Designing a minibinder for an Actinomycetota exonuclease domain-containing protein

Target sequence: MSLAIRHFAVIDLETGGLNGESDPIYQVAAVCGELHPNETRLANISTWSSMIRLRRPWDAISAQHIHGISRRDLLFAPSSLQVLNNLFDRIGAREIVAHNLAFDWKFLTTAAQMNDLQLPNGPHLCTLRLSRRLDPDRQRSHRLSDICKRYGIDIGRSHDALHDAVATSEILPLLLRDQRLTE

Starting binder sequence: MSLAVVREILDLAREADDERRIEVLVALHRGVKRQARRSPTRESRQARAAVEEAIRETKQYEIIKAILAAA

In silico complex, binder last:
């Protein structure tokens, strides 16, 4: 059993599509915290989120019926460079967590490249993959909301990146506990 | 880019602080100018005219004019 405190940055993105090489990021969120041995909740939590300015003011805003993000929100948002700098600084050396991290990481890789930034180097942990490993017969849904239901976590009805990052941060310690119990 | 989207952006620019308004109007003018050159339709010319009128009406007209001329 490890006695080390683990430091996590749990991220989530709201995007304009599924293609991390071509579709924009509209919003990023980070929930940073630490997990003490044998605990089931993160401690010393900080939260942060930001919208990202449209590259061009007239760019189409995709999937508005899902996320509700308006042109006003994005027109007055900080630049991609400003937002990525803040996000990467907050991540630091922490373990990087998301529900389906490969999806988010492709968007962040593209955005970092466009801004001439280096990505943080911390270890990756995908809660989707972890949840699937706990269900080897593939009998359960591993959507974030369904995992929360199974753990009795009430995530409300918000559809933004911060809400989803918080939900992911709450299931993370529980998934890790259950992984330990199956060893 | 449609005339309706241009009008929406112009309305938002009126509510912006001075620095952001300059940035938005400069970017928008470059966009409508390029569109009118590449696709010279009545709508694209109307969009360009709407942006140019909005620029002439803003307090920051002389600064915006100077920025656009330097390009």
């Amino acid at each position: 059993m490890s006695l080390a405190i683990r430091h996590f940055a749990v991220i989530d993105l709201e995007t304009g599509g599924l293609n991390g090489e071509s579709d924009p990021i509209y919003q990023v969120a980070a929930v940073c915290g630490e997990l003490h041995p044998n605990e089931t909740r993160l401690a010393n939590i900080s939260t942060w989120s930001s919208m990202i300015r449209l590259r061009r003011p007239w760019d189409a805003i995709s999937a508005q019926h899902i996320h509700g993000i308006s042109r006003r929100d994005l027109l007055f948002a900080p630049s991609s460079l400003q937002v990525l700098n803040n996000l990467f600084d907050r991540i630091g050396a922490r373990e990087i967590v998301a529900h389906n991290l490969a999806f988010d990481w492709k968007f962040l890789t593209t955005a970092a490249q466009m801004n001439d930034l280096q990505l943080p180097n911390g270890p990756h942990l995908c809660t989707l993959r972890l949840s699937r490993r706990l269900d080897p017969d593939r009998q359960r849904s591993h959507r974030l909301s369904d995992i929360c239901k199974r753990y009795g976590i009430d995530i409300g009805r918000s559809h933004d990146a911060l809400h989803d990052a918080v939900a992911t941060s709450e299931i993370l310690p529980l998934l890790l506990r259950d992984q330990r119990l199956t060893e | 880019m449609s005339l309706a989207v241009v009008r929406e952006i112009l309305d938002l620019a009126r509510e912006a602080d001075d620095e952001r308004r300059i940035e938005v109007l400069v970017a928008l003018h470059r966009g409508v100018k390029r569109q009118a050159r590449r696709s010279p339709t009545r709508e694209s010319r109307q969009a360009r005219a709407a942006v140019e009128e909005a620029i002439r009406e803003t307090k920051q007209y002389e600064i915006i004019k100077a920025i656009l001329a330097a390009a």

All structures and binding outcomes here are computational predictions, and none has been measured.

The binder's Ile9, in its first helix, rests against target Pro57, Trp58 and Arg71. Does I9Q compromise binding relative to the parent, meaning the best design so far? Yes, predicted binding falls sharply. The variant cannot be placed reliably on the target, probably because a polar amide suits the nonpolar proline and tryptophan rings poorly.

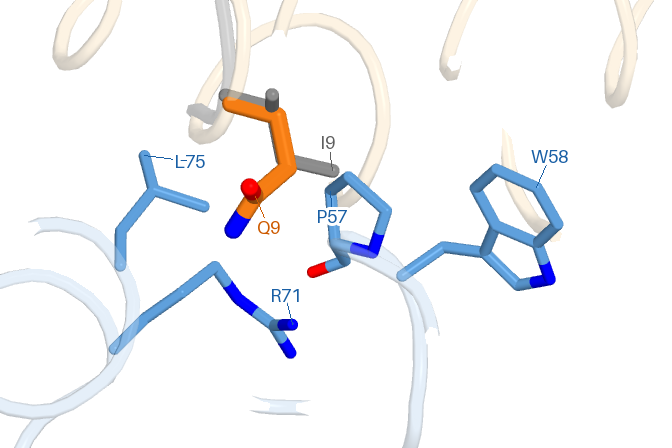
I9Q laid onto the parent's pose near target Pro57, Trp58, Arg71 and Leu75, with the old side chain gray, the new one orange and target residues blue. Only one of the repeated predictions is pictured each time, with dashes for its possible hydrogen bonds; the text goes by what most predictions agree on, which may be fewer bonds.

Leu28, in the binder's second helix, lies against target Trp58. Does L28A weaken or strengthen binding? It weakens it in the model. Alanine only grazes Trp58, so leucine's reach seems necessary to cover the ring.

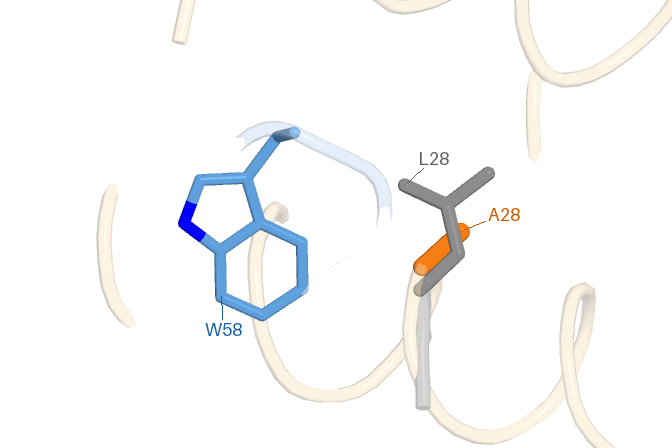
L28A beside target Trp58.

Binder Val5 also meets target Trp58, while binder Gly31 just brushes it. Would a V5H and G31F variant outcompete the parent? No, it is predicted to lose badly, and no dependable binding mode emerges. The two larger side chains may crowd the tryptophan, though their effects cannot be separated.

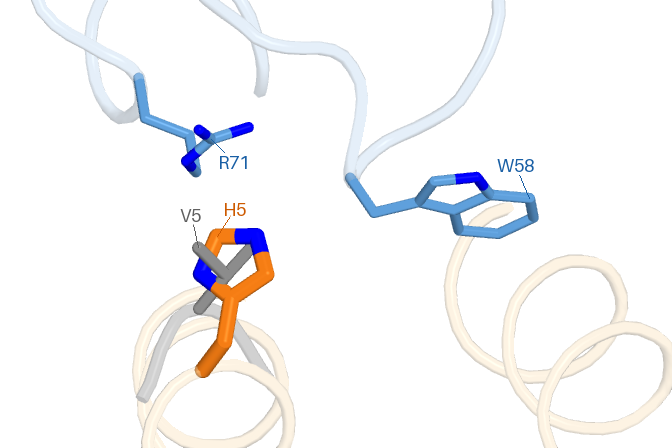
V5H near target Trp58 and Arg71.

Met1, at the binder's tip, touches target Trp58, next to Ile9's contacts with target Pro57, Trp58 and Arg71. Does a variant with M1F and I9T bind better or worse? Far worse, by prediction, with its position on the target uncertain. Threonine's smaller size and polar hydroxyl could be responsible, but Phe1 may contribute.

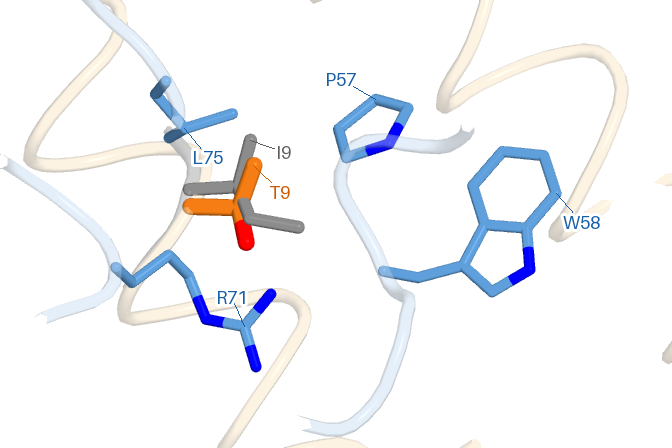
I9T near target Pro57, Trp58, Arg71 and Leu75.

I9W puts a large aromatic ring where binder Ile9 meets target Pro57, Trp58 and Arg71. Does binding go down? Yes, computed binding drops steeply, and the complex has no well-defined arrangement. Tryptophan is probably too bulky, which suggests that this position needs the right shape as well as nonpolar character.

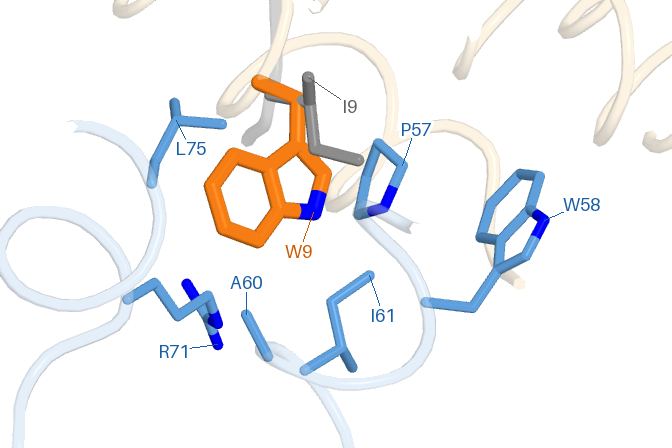
I9W near target Pro57, Trp58, Ala60, Ile61, Arg71 and Leu75.

Ala27, in the binder's second helix, sits against target Pro57. After A27Q, does the binder hold on more or less tightly? More tightly, the model suggests. Glutamine keeps the proline contact and reaches the backbone of target Arg55 with a hydrogen bond, the likely source of the gain. This variant becomes the parent.

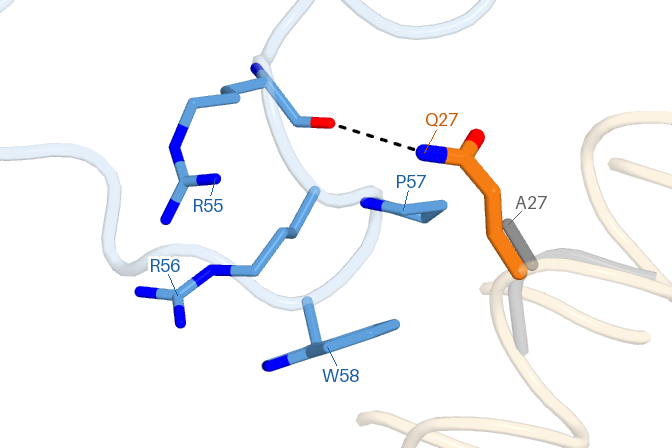
A27Q beside target Arg55, Arg56, Pro57 and Trp58.

Binder Met1 contacts target Trp58, and binder Val24 contacts target Leu75. Do M1L and V24I together compromise binding? Yes, it is predicted to suffer. Leu1 still meets Trp58, but Ile24 leaves Leu75 and only skims target Pro57 and Phe76. A poorer fit at position 24 is plausible, though neither mutation is tested alone.

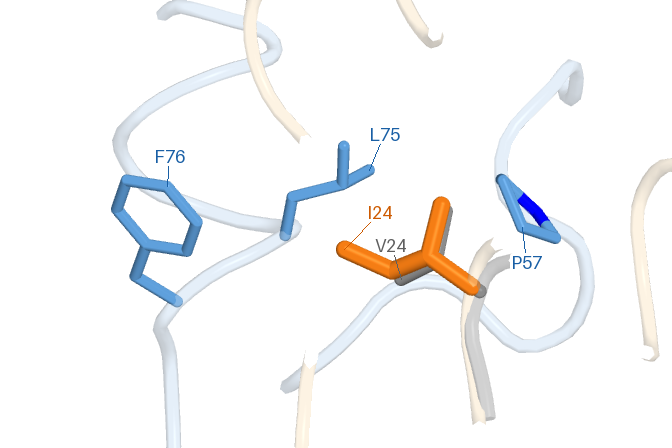
V24I near target Pro57, Leu75 and Phe76.

L28E places an acid where binder Leu28 covers target Trp58. Does it weaken or strengthen binding? It greatly weakens modelled binding. Glutamate makes only glancing contact with target Pro57 and Trp58. As with alanine, the nonpolar cover is lost, and a charge beside these rings probably adds a further cost.

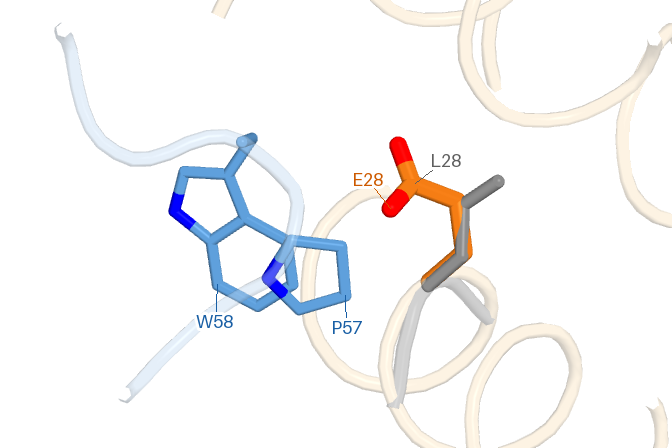
L28E near target Pro57 and Trp58.

Ala54, in the binder's third helix, has no lasting contact with the target. Would the A54G variant outcompete the parent? Probably not, as the two are evenly matched in prediction. Glycine is likewise away from the interface, which may explain the indifference, and the parent stays.

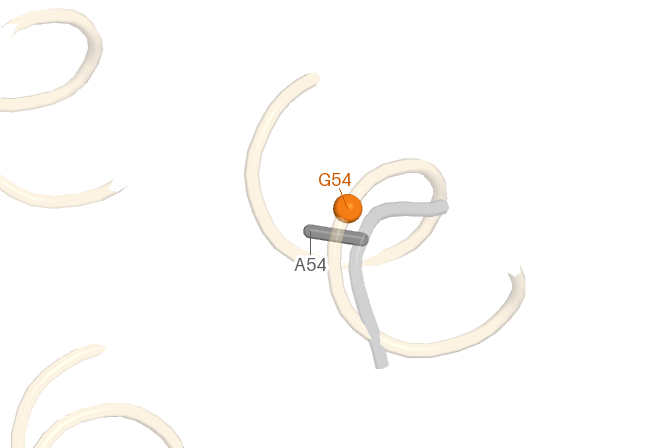
A54G, with no target residue close enough to draw.

Binder Glu15 forms a salt bridge with target Arg72, and binder Glu23 forms one with target Arg53. Is a variant with E15D and E23H a better or worse binder? Neither, for predicted binding is about the same. Both bridges disappear, and binder Arg20 loses its hydrogen bond to the backbone of target Leu75. However, Arg20 also leaves the like-charged Arg53, and it joins binder Val24 in touching target Phe76. These gains may offset the losses. The parent is kept.

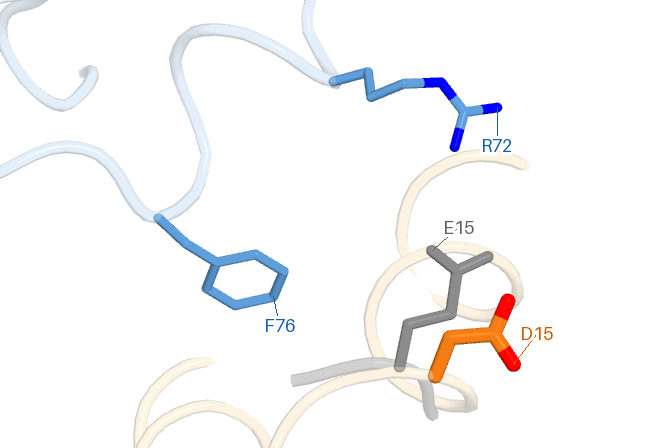
E15D near target Arg72 and Phe76.

Binder Glu8 lies along target Arg71 and pairs with its charge, while binder Glu23 pairs with target Arg53. Does binding fall after E8I and E23R? Yes, by a wide margin in the model. Ile8 touches target Ile61 instead, and binder Leu12 also loses Arg71. Arg23 hydrogen-bonds to the backbone of target Leu75 but sits close to the positive Arg53. Trading charge attraction for repulsion probably outweighs the new contacts.

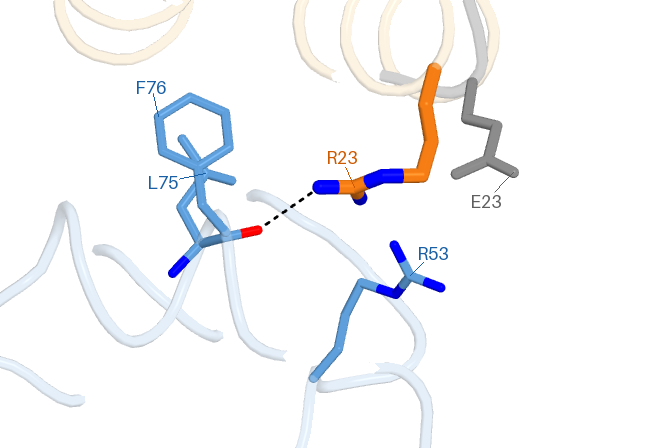
E23R near target Arg53, Leu75 and Phe76.

In the current parent, Ile9 contacts target Pro57 and Trp58, and Glu23 still bridges to target Arg53. After I9Q and E23N, is the grip tighter or looser? It is predicted to be much looser, with no trustworthy placement. I9Q did the same alone in the starting design, so it could explain the result without any help from Asn23.

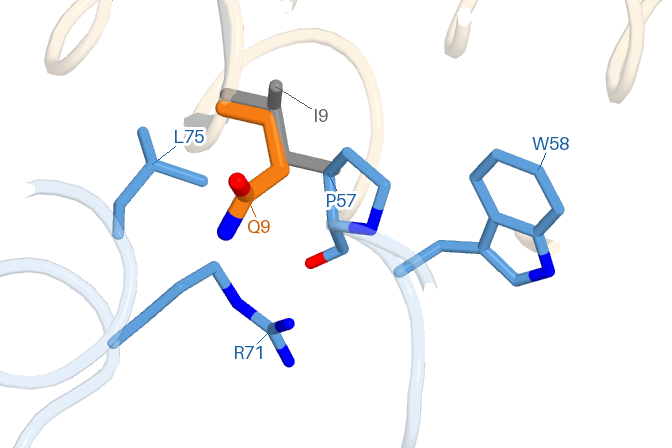
I9Q laid onto the parent's pose near target Pro57, Trp58, Arg71 and Leu75.

Ala16, in the loop after the binder's first helix, touches target Phe76, whereas binder Arg30 has no steady partner on the target. Do A16M and R30Q compromise binding? No, predicted binding improves. Met16 spans target Leu75 and Phe76, and Gln30 stays clear. Binder Ile9 gains Leu75 as binder Val24 loses it, and binder Leu12 and Glu15 gain Phe76. Fuller coverage of this nonpolar patch is the likely reason, although methionine's share is not isolated. Both mutations pass into the new parent.

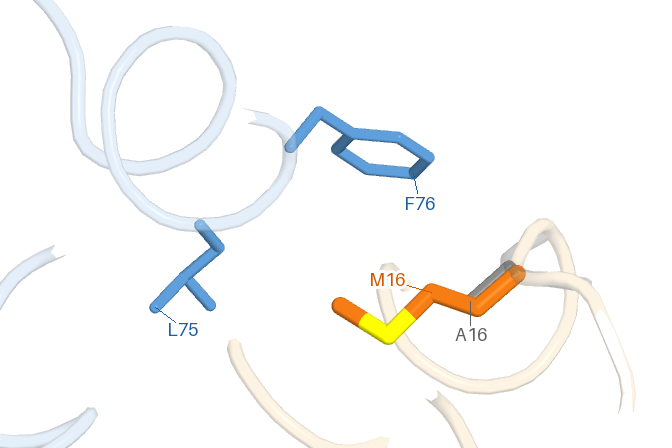
A16M beside target Leu75 and Phe76.

The next loop residue, binder Asp17, makes no persistent target contact. Does D17P weaken or strengthen binding? Neither, as computed binding holds steady. Proline also stays off the target, and the loop apparently tolerates its rigidity. The parent is unchanged.

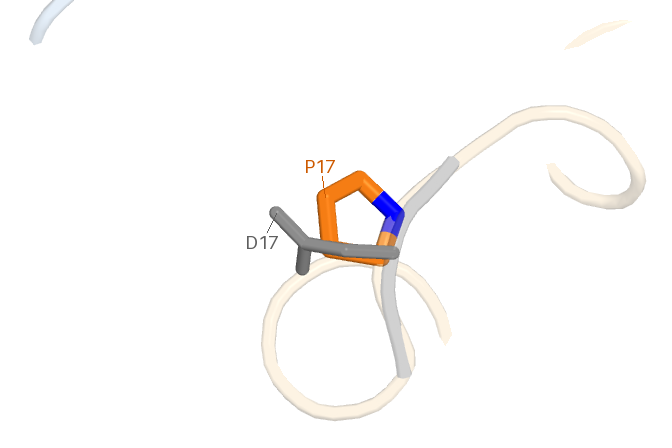
D17P, with no target residue close enough to draw.

Binder Glu8 pairs with target Arg71, and binder Gln27 touches target Pro57 while hydrogen-bonding to the Arg55 backbone. Would a variant with E8D and Q27K outcompete the parent? No, it is expected to lose. Lys27 keeps both interactions and binder Val24 gains Pro57, but the shorter Asp8 hardly reaches Arg71. The lost salt bridge may be the cause, as may lysine's positive charge beside an arginine-rich target loop.

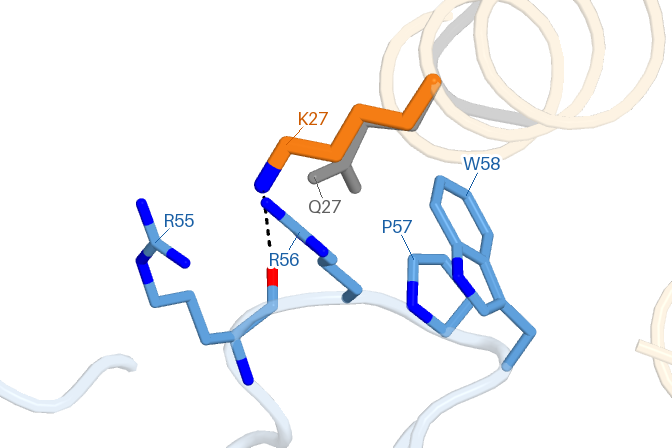
Q27K beside target Arg55, Arg56, Pro57 and Trp58.

Neither Glu19, in the binder's second helix, nor Lys59, in one of its loops, has a stable target contact. Does a variant with E19D and K59P bind better or worse? Better, according to the prediction. Both new residues remain off the target, so contacts do not explain the gain. The variant becomes the parent, with both mutations.

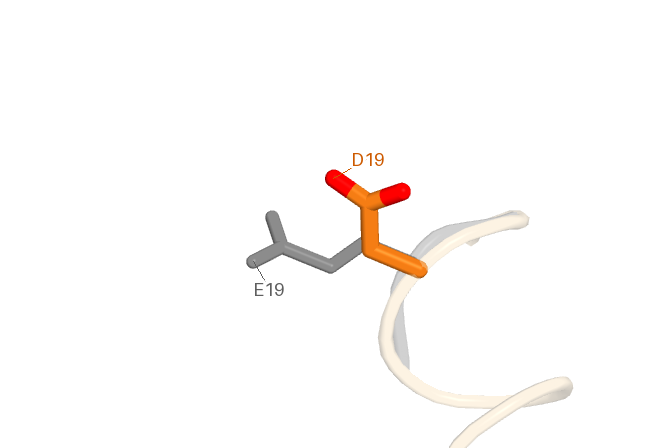
E19D, with no target residue close enough to draw.

Binder Met1 meets target Trp58, and binder Gln27 engages target Pro57 and the Arg55 backbone. Does binding go down after M1V and Q27W? Yes, predicted binding falls a long way. Val1 still touches Trp58, and Trp27 spreads across target Arg55, Arg56, Pro57 and Trp58 but lacks the hydrogen bond. Broader contact may not make up for that bond, though the shorter Val1 could share the blame.

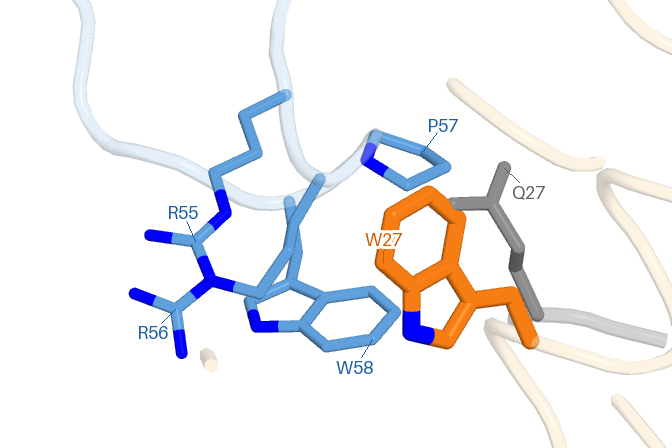
Q27W beside target Arg55, Arg56, Pro57 and Trp58.

The best design overall carries A16M, E19D, A27Q, R30Q and K59P. It is predicted to bind far better than the starting design, and its interface is modelled with confidence.

Final binder sequence: MSLAVVREILDLAREMDDDRRIEVLVQLHQGVKRQARRSPTRESRQARAAVEEAIRETPQYEIIKAILAAA

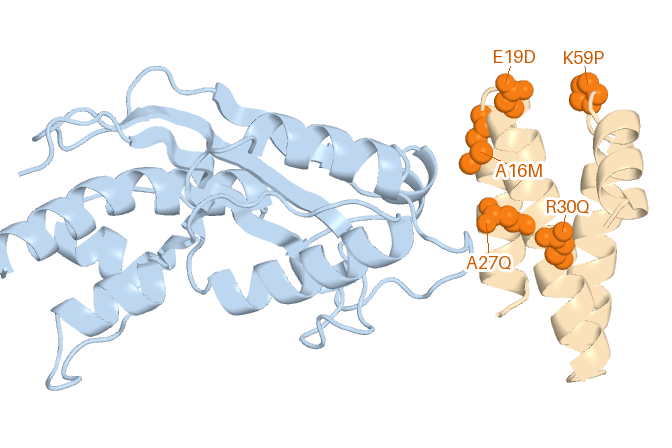
The final complex, with the target pale blue, the binder pale orange and side chains that differ from the start as orange spheres.

Against this target, the predictions favor well-fitted nonpolar side chains around Pro57 and Trp58. Binder Ile9 and Leu28 are the clearest requirements, with Met1 and Val5 completing the cover of the tryptophan. Target Leu75 and Phe76 offer a second nonpolar patch, served by binder Met16 together with Ile9 and Leu12.

Around these patches, the predictions favor glutamine at binder position 27 to reach the backbone of target Arg55, and a full-length glutamate at position 8 to pair with target Arg71. The salt bridges from binder positions 15 and 23 appear more negotiable. The changes to avoid are polar or oversized residues at position 9, small or charged ones at position 28 and, less certainly because they came with other mutations, extra bulk beside target Trp58 and new positive charges near the target's arginines.